# Design review of a minibinder against an Araneus ventricosus protein

The target was the lipid-binding serum glycoprotein N-terminal domain-containing protein from Araneus ventricosus.

Target sequence: MFYQALQGIGKLDPMVIGSLLDGKLQDATLQGFSTLRNDSNIDVYCQDEMVILNTLMSLSDVTFSCEWSQKLLLTFSGTVTAIVEDIQFQLGGTFNMDDGVVLDINVELTKLDGLNLGFSGLGPLNLVIKLIGNVVLDIFQHEISKKLETVLKSTLQSELSGFQMTF

Starting minibinder sequence: SEKEKVREKIEELTKIAKEGKDEQISEEEFLKIVIQAKENGLTKEIFRLARALFKYAKNQEFKEKMIKKVIITL

Folding the sequences together gives this model.
């Protein structure tokens, strides 16, 4: 169940984001989900009808890439690559043992280390950095955690569907 | 068949768990049977065992340890 959910996360690679900033960023992808690993022991507590779990997870060398274009008098274009060497999350989960329902999955970013940005192309790179910086930062700080929560909850609830049928 | 043999083993563990006889359940044998049950597609039987442990196990530390083994294996 837990390790199968982690393998399911690996299937996100590469995650296609597509177009951002009204087409100024194209072919955006995110890669590195297959590096997902458990960094600590899984703590399991039983309280009332609930099983509560907590653990640390990490991703390594998570890479965002896209093409950029900017129209001035001429159209300029190039690529953007952003790599984060290490991203850590706290995973919390709560399961109801009476009905097999996943009540809560929480993935909270705890560490983001080694962000490196690379740009290529001809044109006004200062404008490209200014346009892209917040989008890239938001992806690493927020969108990865949100995606992990969604996929983990869906996967774990699907695996527990047989448990609900035992009632 | 191997599947039916594993089903009998997991059903026996479930009976012992429902009786609250924690000390009659070896951690090593429990993990082995749960893994075999998963490999044979006996997911419903594993959930019944987990629920029996959750409801009837007398020692809280034992309960949490065995539930952890199920979570990790499933």
């Amino acid at each position: 169940m837990f390790y199968q959910a982690l393998q399911g996360i690996g299937k996100l690679d590469p995650m296609v984001i597509g177009s951002l900033l009204d087409g100024k960023l194209q072919d955006a992808t995110l890669q590195g989900f297959s590096t997902l690993r458990n960094d600590s022991n899984i703590d399991v507590y039983c309280q009332d009808e609930m099983v509560i779990l907590n653990t640390l997870m990490s991703l390594s060398d998570v890479t965002f890439s896209c093409e950029w274009s900017q129209k001035l008098l001429l159209t300029f274009s190039g690529t953007v690559t952003a790599i984060v060497e290490d991203i850590q999350f706290q995973l919390g989960g709560t399961f109801n043992m009476d009905d097999g329902v996943v009540l809560d999955i929480n993935v909270e970013l705890t560490k983001l280390d080694g962000l490196n940005l690379g740009f290529s192309g001809l044109g006004p790179l200062n404008l490209v950095i200014k346009l892209i910086g917040n989008v890239v930062l938001d992806i690493f700080q927020h969108e990865i955690s949100k995606k992990l929560e969604t996929v983990l909850k869906s996967t774990l609830q699907s695996e527990l569907s047989g448990f609900q049928m035992t009632f | 068949s191997e599947k039916e043999k594993v089903r009998e083993k997991i059903e026996e563990l479930t009976k012992i768990a429902k009786e609250g006889k924690d000390e009659q359940i070896s951690e090593e044998e429990f993990l082995k049977i749960v893994i075999q049950a998963k490999e044979n597609g006996l997911t419903k039987e594993i959930f019944r065992l987990a629920r029996a442990l959750f409801k009837y196990a007398k020692n809280q530390e034992f309960k949490e340890k065995m539930i952890k083994k199920v979570i990790i294996t499933l």

All structures and binding outcomes described here are computational predictions, and none was measured in an assay.

1. With I67N, in binder helix 4, predicted binding was far weaker than for the starting design. I67 had rested against C46 and V51 on the target's strands, and after the change the binder could not be placed reliably. Asparagine is close to isoleucine in size but polar, so the likely cost was putting an amide against a nonpolar patch. The starting design remained the baseline.

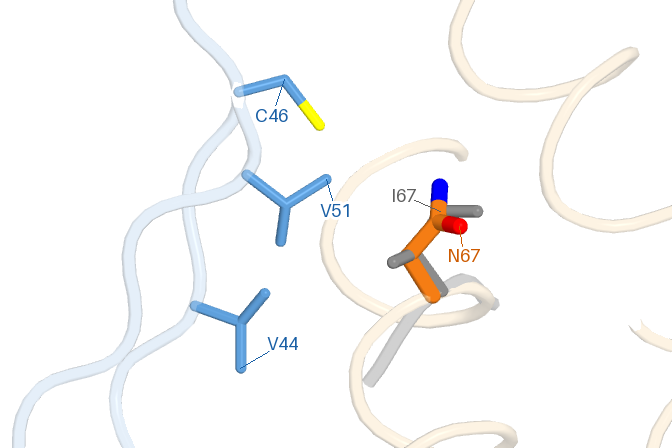
Binder change I67N beside target V44, C46 and V51, with the old side chain in gray, the new one in orange and target residues in blue. Here and below, any dashes link polar atoms that lie close in one sampled model; the text follows the consensus of the predictions, so the two can differ.

2. F54R/I67L came out far behind the baseline in the prediction. F54, in binder helix 3, had covered target C46, D48, E49, M50, V51 and M97, sharing C46 and V51 with binder I67. No dependable binding arrangement emerged for the variant. Arginine may have suited the nonpolar part of that surface poorly despite the nearby acids, or leucine's different branching may have spoiled the fit at 67. The round did not separate these possibilities, and both changes were dropped.

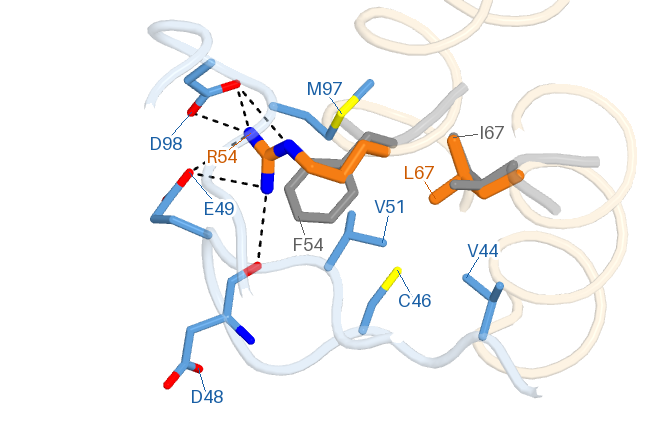
Binder changes F54R/I67L with target V44, C46, D48, E49, V51, M97 and D98.

3. F54N left predicted binding about the same. Asparagine gave up most of the ring's broad coverage, retaining contact with target M97 and adding a hydrogen bond to the backbone of target D48. That bond plausibly made up for the lost packing, which suggested that this loop did not require an aromatic partner. The baseline kept F54.

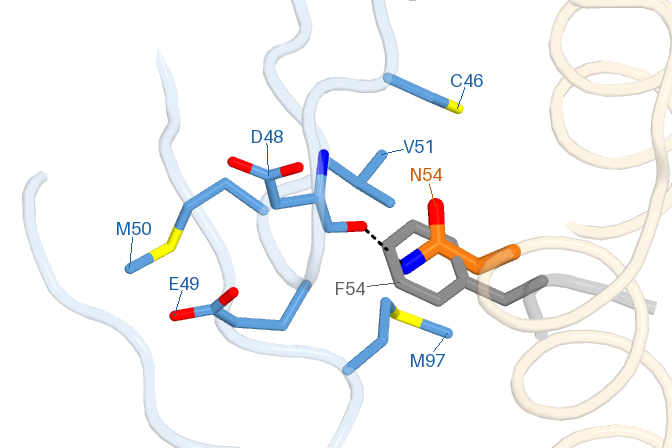
Binder change F54N with target C46, D48, E49, M50, V51 and M97.

4. The predicted effect of E64K/L74F was strongly negative. E64, in binder helix 4, had lain against target Y45 and C46 and hydrogen-bonded to the C46 backbone. L74, the binder's last residue, had touched target M1 and paired with it backbone to backbone. The variant had no trustworthy placement. Lysine cannot accept a hydrogen bond through its side chain as glutamate can, and phenylalanine may have crowded the target's N terminus, so either could have been responsible. Neither was kept.

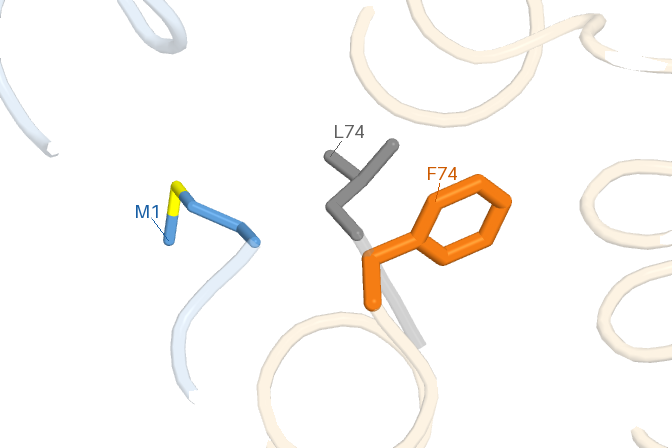
Binder change L74F with target M1.

5. R51K, in binder helix 3, came out about level with the baseline in the prediction. Arginine had leaned on target F163 and F167. Lysine kept F167, left F163 and donated a hydrogen bond to the backbone of target D98. This looked like an even trade between two long, positively charged side chains, and the baseline was unchanged.

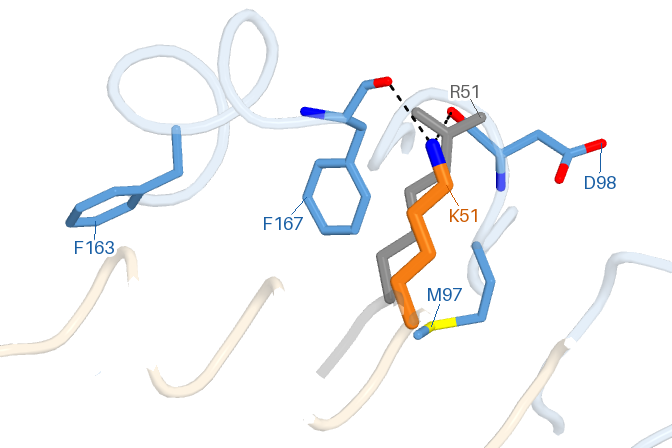
Binder change R51K with target M97, D98, F163 and F167.

6. The design carrying I72E, in binder helix 4, was predicted to bind more tightly. Isoleucine had only grazed target Y3 and I42, whereas glutamate settled against Y3. Elsewhere, binder R51 gained a hydrogen bond to the target D98 backbone, and binder K44 lost contact with target T166. A longer side chain with a polar tip probably suited the tyrosine, which offers both a ring and a hydroxyl. I72E entered the baseline.

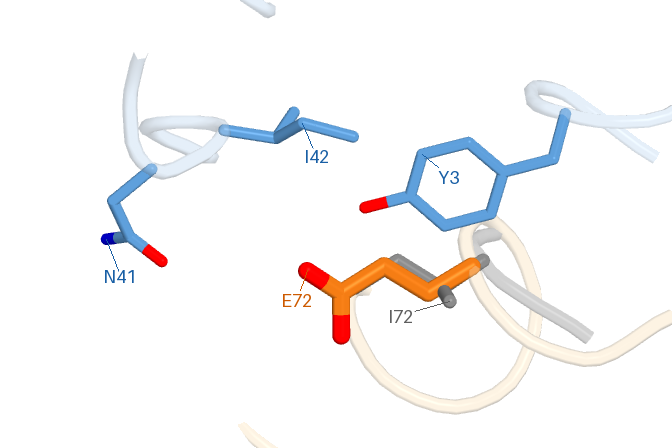
Binder change I72E with target Y3, N41 and I42.

7. F54N, now made alongside E72, gave weaker predicted binding. The local exchange matched round 3, with a hydrogen bond to the target D48 backbone and contact with target M97 replacing the ring's wider footprint. Farther away, binder R51 picked up target M97 and binder L74 picked up target M1. However, binder K68 lost its bond to the target I42 backbone, binder I71 lost its backbone pairing with target F2, and binder E72 came off target Y3. The different outcome may therefore have reflected how helix 4 was seated. The change was not carried forward.

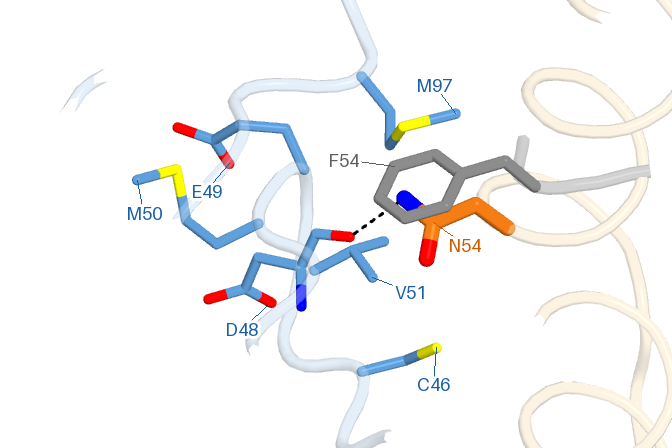
Binder change F54N in the E72 design, with target C46, D48, E49, M50, V51 and M97.

8. F47W/R51K, both in binder helix 3, came out ahead in the prediction. Tryptophan preserved the phenylalanine's contacts with target M1, L160 and F163 and also reached M97. Lysine held on to target D98 and its backbone but gave up F163 and F167, while binder K44 regained target T166. The larger ring probably filled this hydrophobic patch more fully. R51K had been neutral in round 5, which pointed toward tryptophan as the useful change, although F47W was never tried alone. Both joined the baseline.

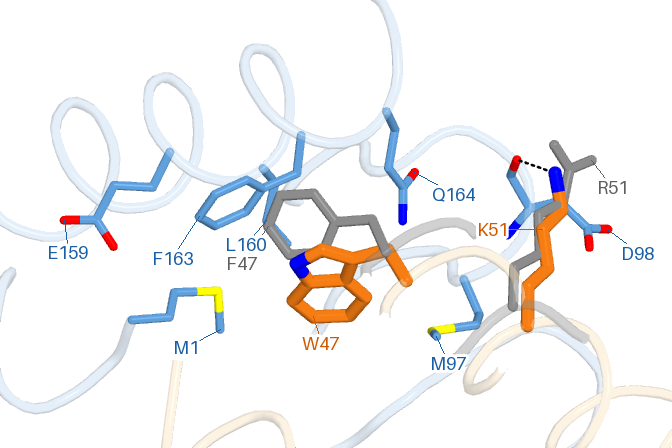
Binder changes F47W/R51K with target M1, M97, D98, E159, L160, F163 and Q164.

9. K51R/K68R had essentially no predicted effect. Arginine at 51 recovered target F163 and F167 while staying bonded to the D98 backbone. In binder helix 4, arginine at 68 still touched target V44 but lacked the lysine's hydrogen bond to the I42 backbone, and binder I67 slipped off target C46. The gains and losses may have cancelled, or these charge-preserving swaps may each have mattered little. The baseline retained both lysines.

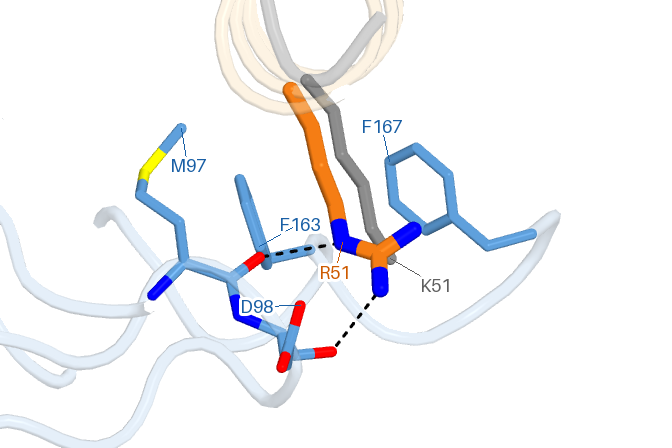
Binder change K51R with target M97, D98, F163 and F167.

10. Predicted binding was stronger with E28D/F54N. Position 28, in binder helix 2, made no lasting contact with the target as either acid. N54 again bonded to the target D48 backbone and touched M97. Around it, binder W47 exchanged target M1 for F95, binder K44 moved from target T166 to F163, binder E64 added target V44, and binder K51 lost its bond to the target D98 backbone. F54N had now made the same local contacts in a neutral, a negative and a positive round, so those contacts could not explain the outcome. The W47/K51 background or an indirect effect of D28 may have made the difference. Both changes were adopted.

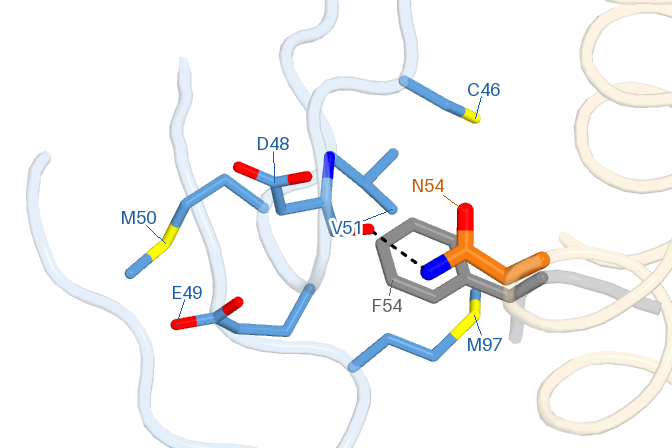
Binder change F54N in the W47/K51 design, with target C46, D48, E49, M50, V51 and M97.

11. K51L/Q60Y/K68M was predicted to bind far more weakly than the baseline. Binder K51 had touched target M97 and D98 and hydrogen-bonded to Q164. In binder helix 4, Q60 had bonded to the target C46 backbone, and K68 to the target I42 backbone while lying across V44. The variant's position on the target was too uncertain to assign contacts. Leucine and methionine cannot replace lysine as hydrogen-bond donors, and tyrosine has a very different reach from glutamine. Lost polar anchoring was thus a reasonable explanation, though no single change could be blamed. All were discarded.

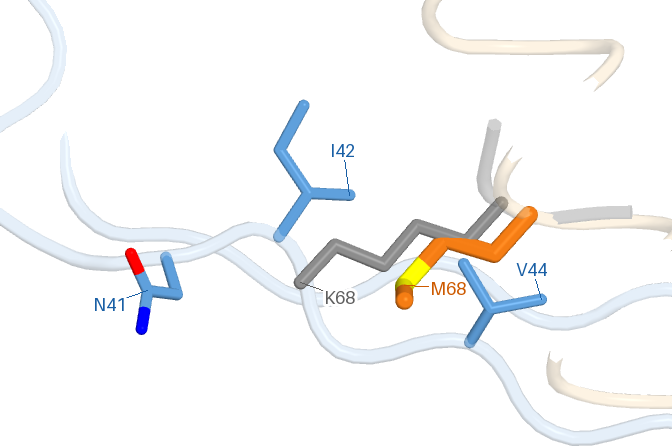
Binder change K68M with target N41, I42 and V44.

12. For K5E/A50G/K65R, the predicted effect was positive. Binder positions 5, in helix 1, and 65, in helix 4, had no persistent contact with the target before or after. Position 50, in helix 3, only brushed target M97 as either alanine or glycine. Binder L74 gained contact with target M1, while binder K51 lost its bond to target Q164 and binder I71 lost both target V44 and its backbone pairing with target F2. These contacts did not account for the gain, which might have come from altered surface charge or a small shift of the helices. The three changes entered the baseline together.

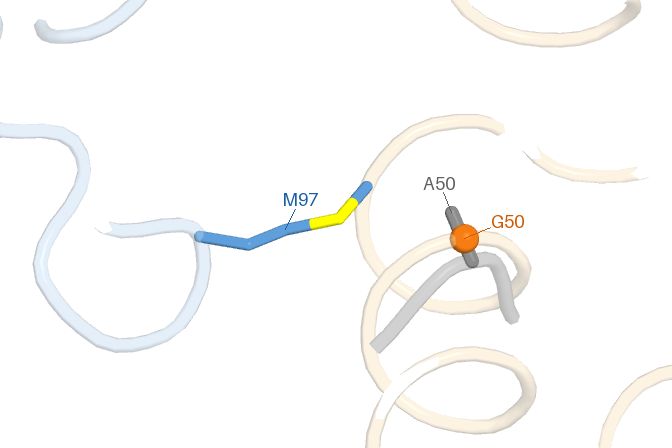
Binder change A50G with target M97.

13. I16L, in binder helix 1, made no appreciable difference to predicted binding. Neither side chain engaged the target consistently, and the only interface difference was that binder K51 no longer rested against target D98. The result was consistent with a conservative swap away from the binding face. The baseline kept I16.

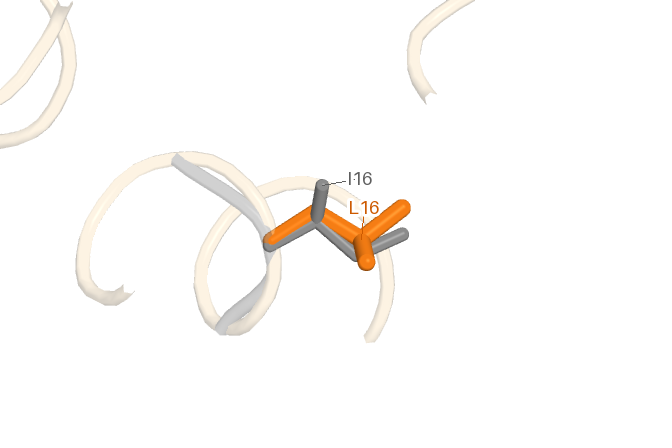
Binder change I16L, with no target residue near enough to be drawn.

14. D22E/T43F fell far behind in the prediction. Position 22, in a binder loop, had no regular contact with the target in either form. Position 43, in binder helix 3, touched target F163 as both threonine and phenylalanine, but nearby binder W47 lost a hydrogen bond to target Q164. A bulky ring one helical turn from the tryptophan may have disturbed its seating. Still, the contact differences were small for so large a drop, and a contribution from D22E could not be excluded. The baseline stood.

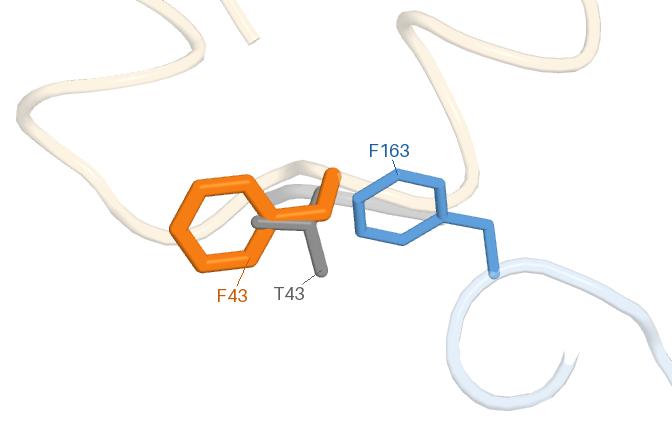
Binder change T43F with target F163.

15. K51E/Q60E/K68I made predicted binding much weaker. In the baseline, binder K51, Q60 and K68 had hydrogen-bonded to the target backbone at D98, C46 and I42, respectively. K51 had also touched target M97 and D98, and K68 target V44. No credible complex was obtained for the variant. None of the new side chains would ordinarily donate a hydrogen bond, and glutamate at 51 would bring negative charge near target D98. As in round 11, the loss of donors was a plausible cause that could not be traced to one position. The changes were rejected.

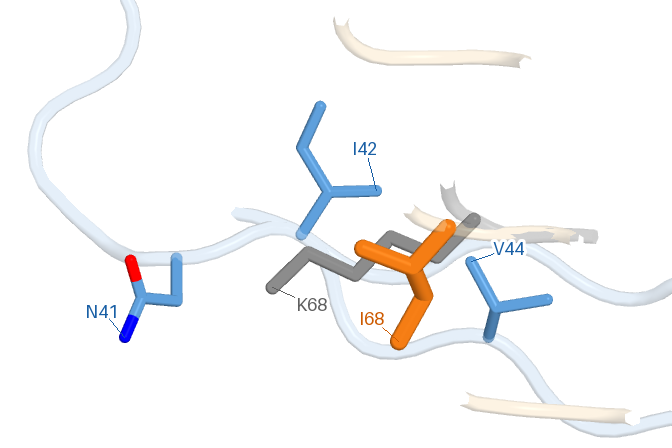
Binder change K68I, laid onto the earlier design's pose, with target N41, I42 and V44.

The best design overall was the baseline set in round 12, carrying K5E/E28D/F47W/A50G/R51K/F54N/K65R/I72E. It came out far ahead of the starting design in the prediction, and its interface was modelled with confidence.

Final minibinder sequence: SEKEEVREKIEELTKIAKEGKDEQISEDEFLKIVIQAKENGLTKEIWRLGKALNKYAKNQEFKERMIKKVIETL

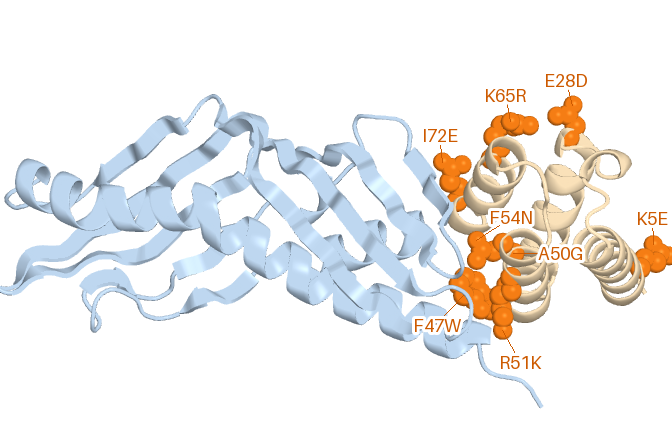
The whole final complex, with the target in pale blue, the binder in pale orange and side chains that differ from the start as orange spheres.

For this target, the predictions favored a hydrophobic center on binder helices 3 and 4. In the final design, a large aromatic, W47, met target F95, M97, L160 and F163 and hydrogen-bonded to Q164. Aliphatic side chains covered the adjoining surface: binder I67 on target C46, V51 and M97, binder I71 on target M1, L53 and F95, and binder L74 on target M1 and F163. Position 67 had the most direct evidence for needing a nonpolar residue.

Around that center, the predictions favored polar side chains able to form hydrogen bonds. Binder E72, the only change to improve predicted binding on its own, ended up bonded to target Y3. Binder Q60 and E64 held the target backbone at C46, binder K68 at I42 and binder K51 at D98, with arginine tolerated in place of those lysines. Binder position 54 accepted phenylalanine for packing or asparagine for a bond to the target D48 backbone, and the preference depended on the rest of the design.

The clearest thing to avoid in the predictions was a polar residue such as asparagine at binder position 67, along with removing the donors at 51, 60 and 68 together. F54R/I67L, E64K/L74F and D22E/T43F were also strongly disfavored, although only as pairs, so the cost of each individual change remained unknown.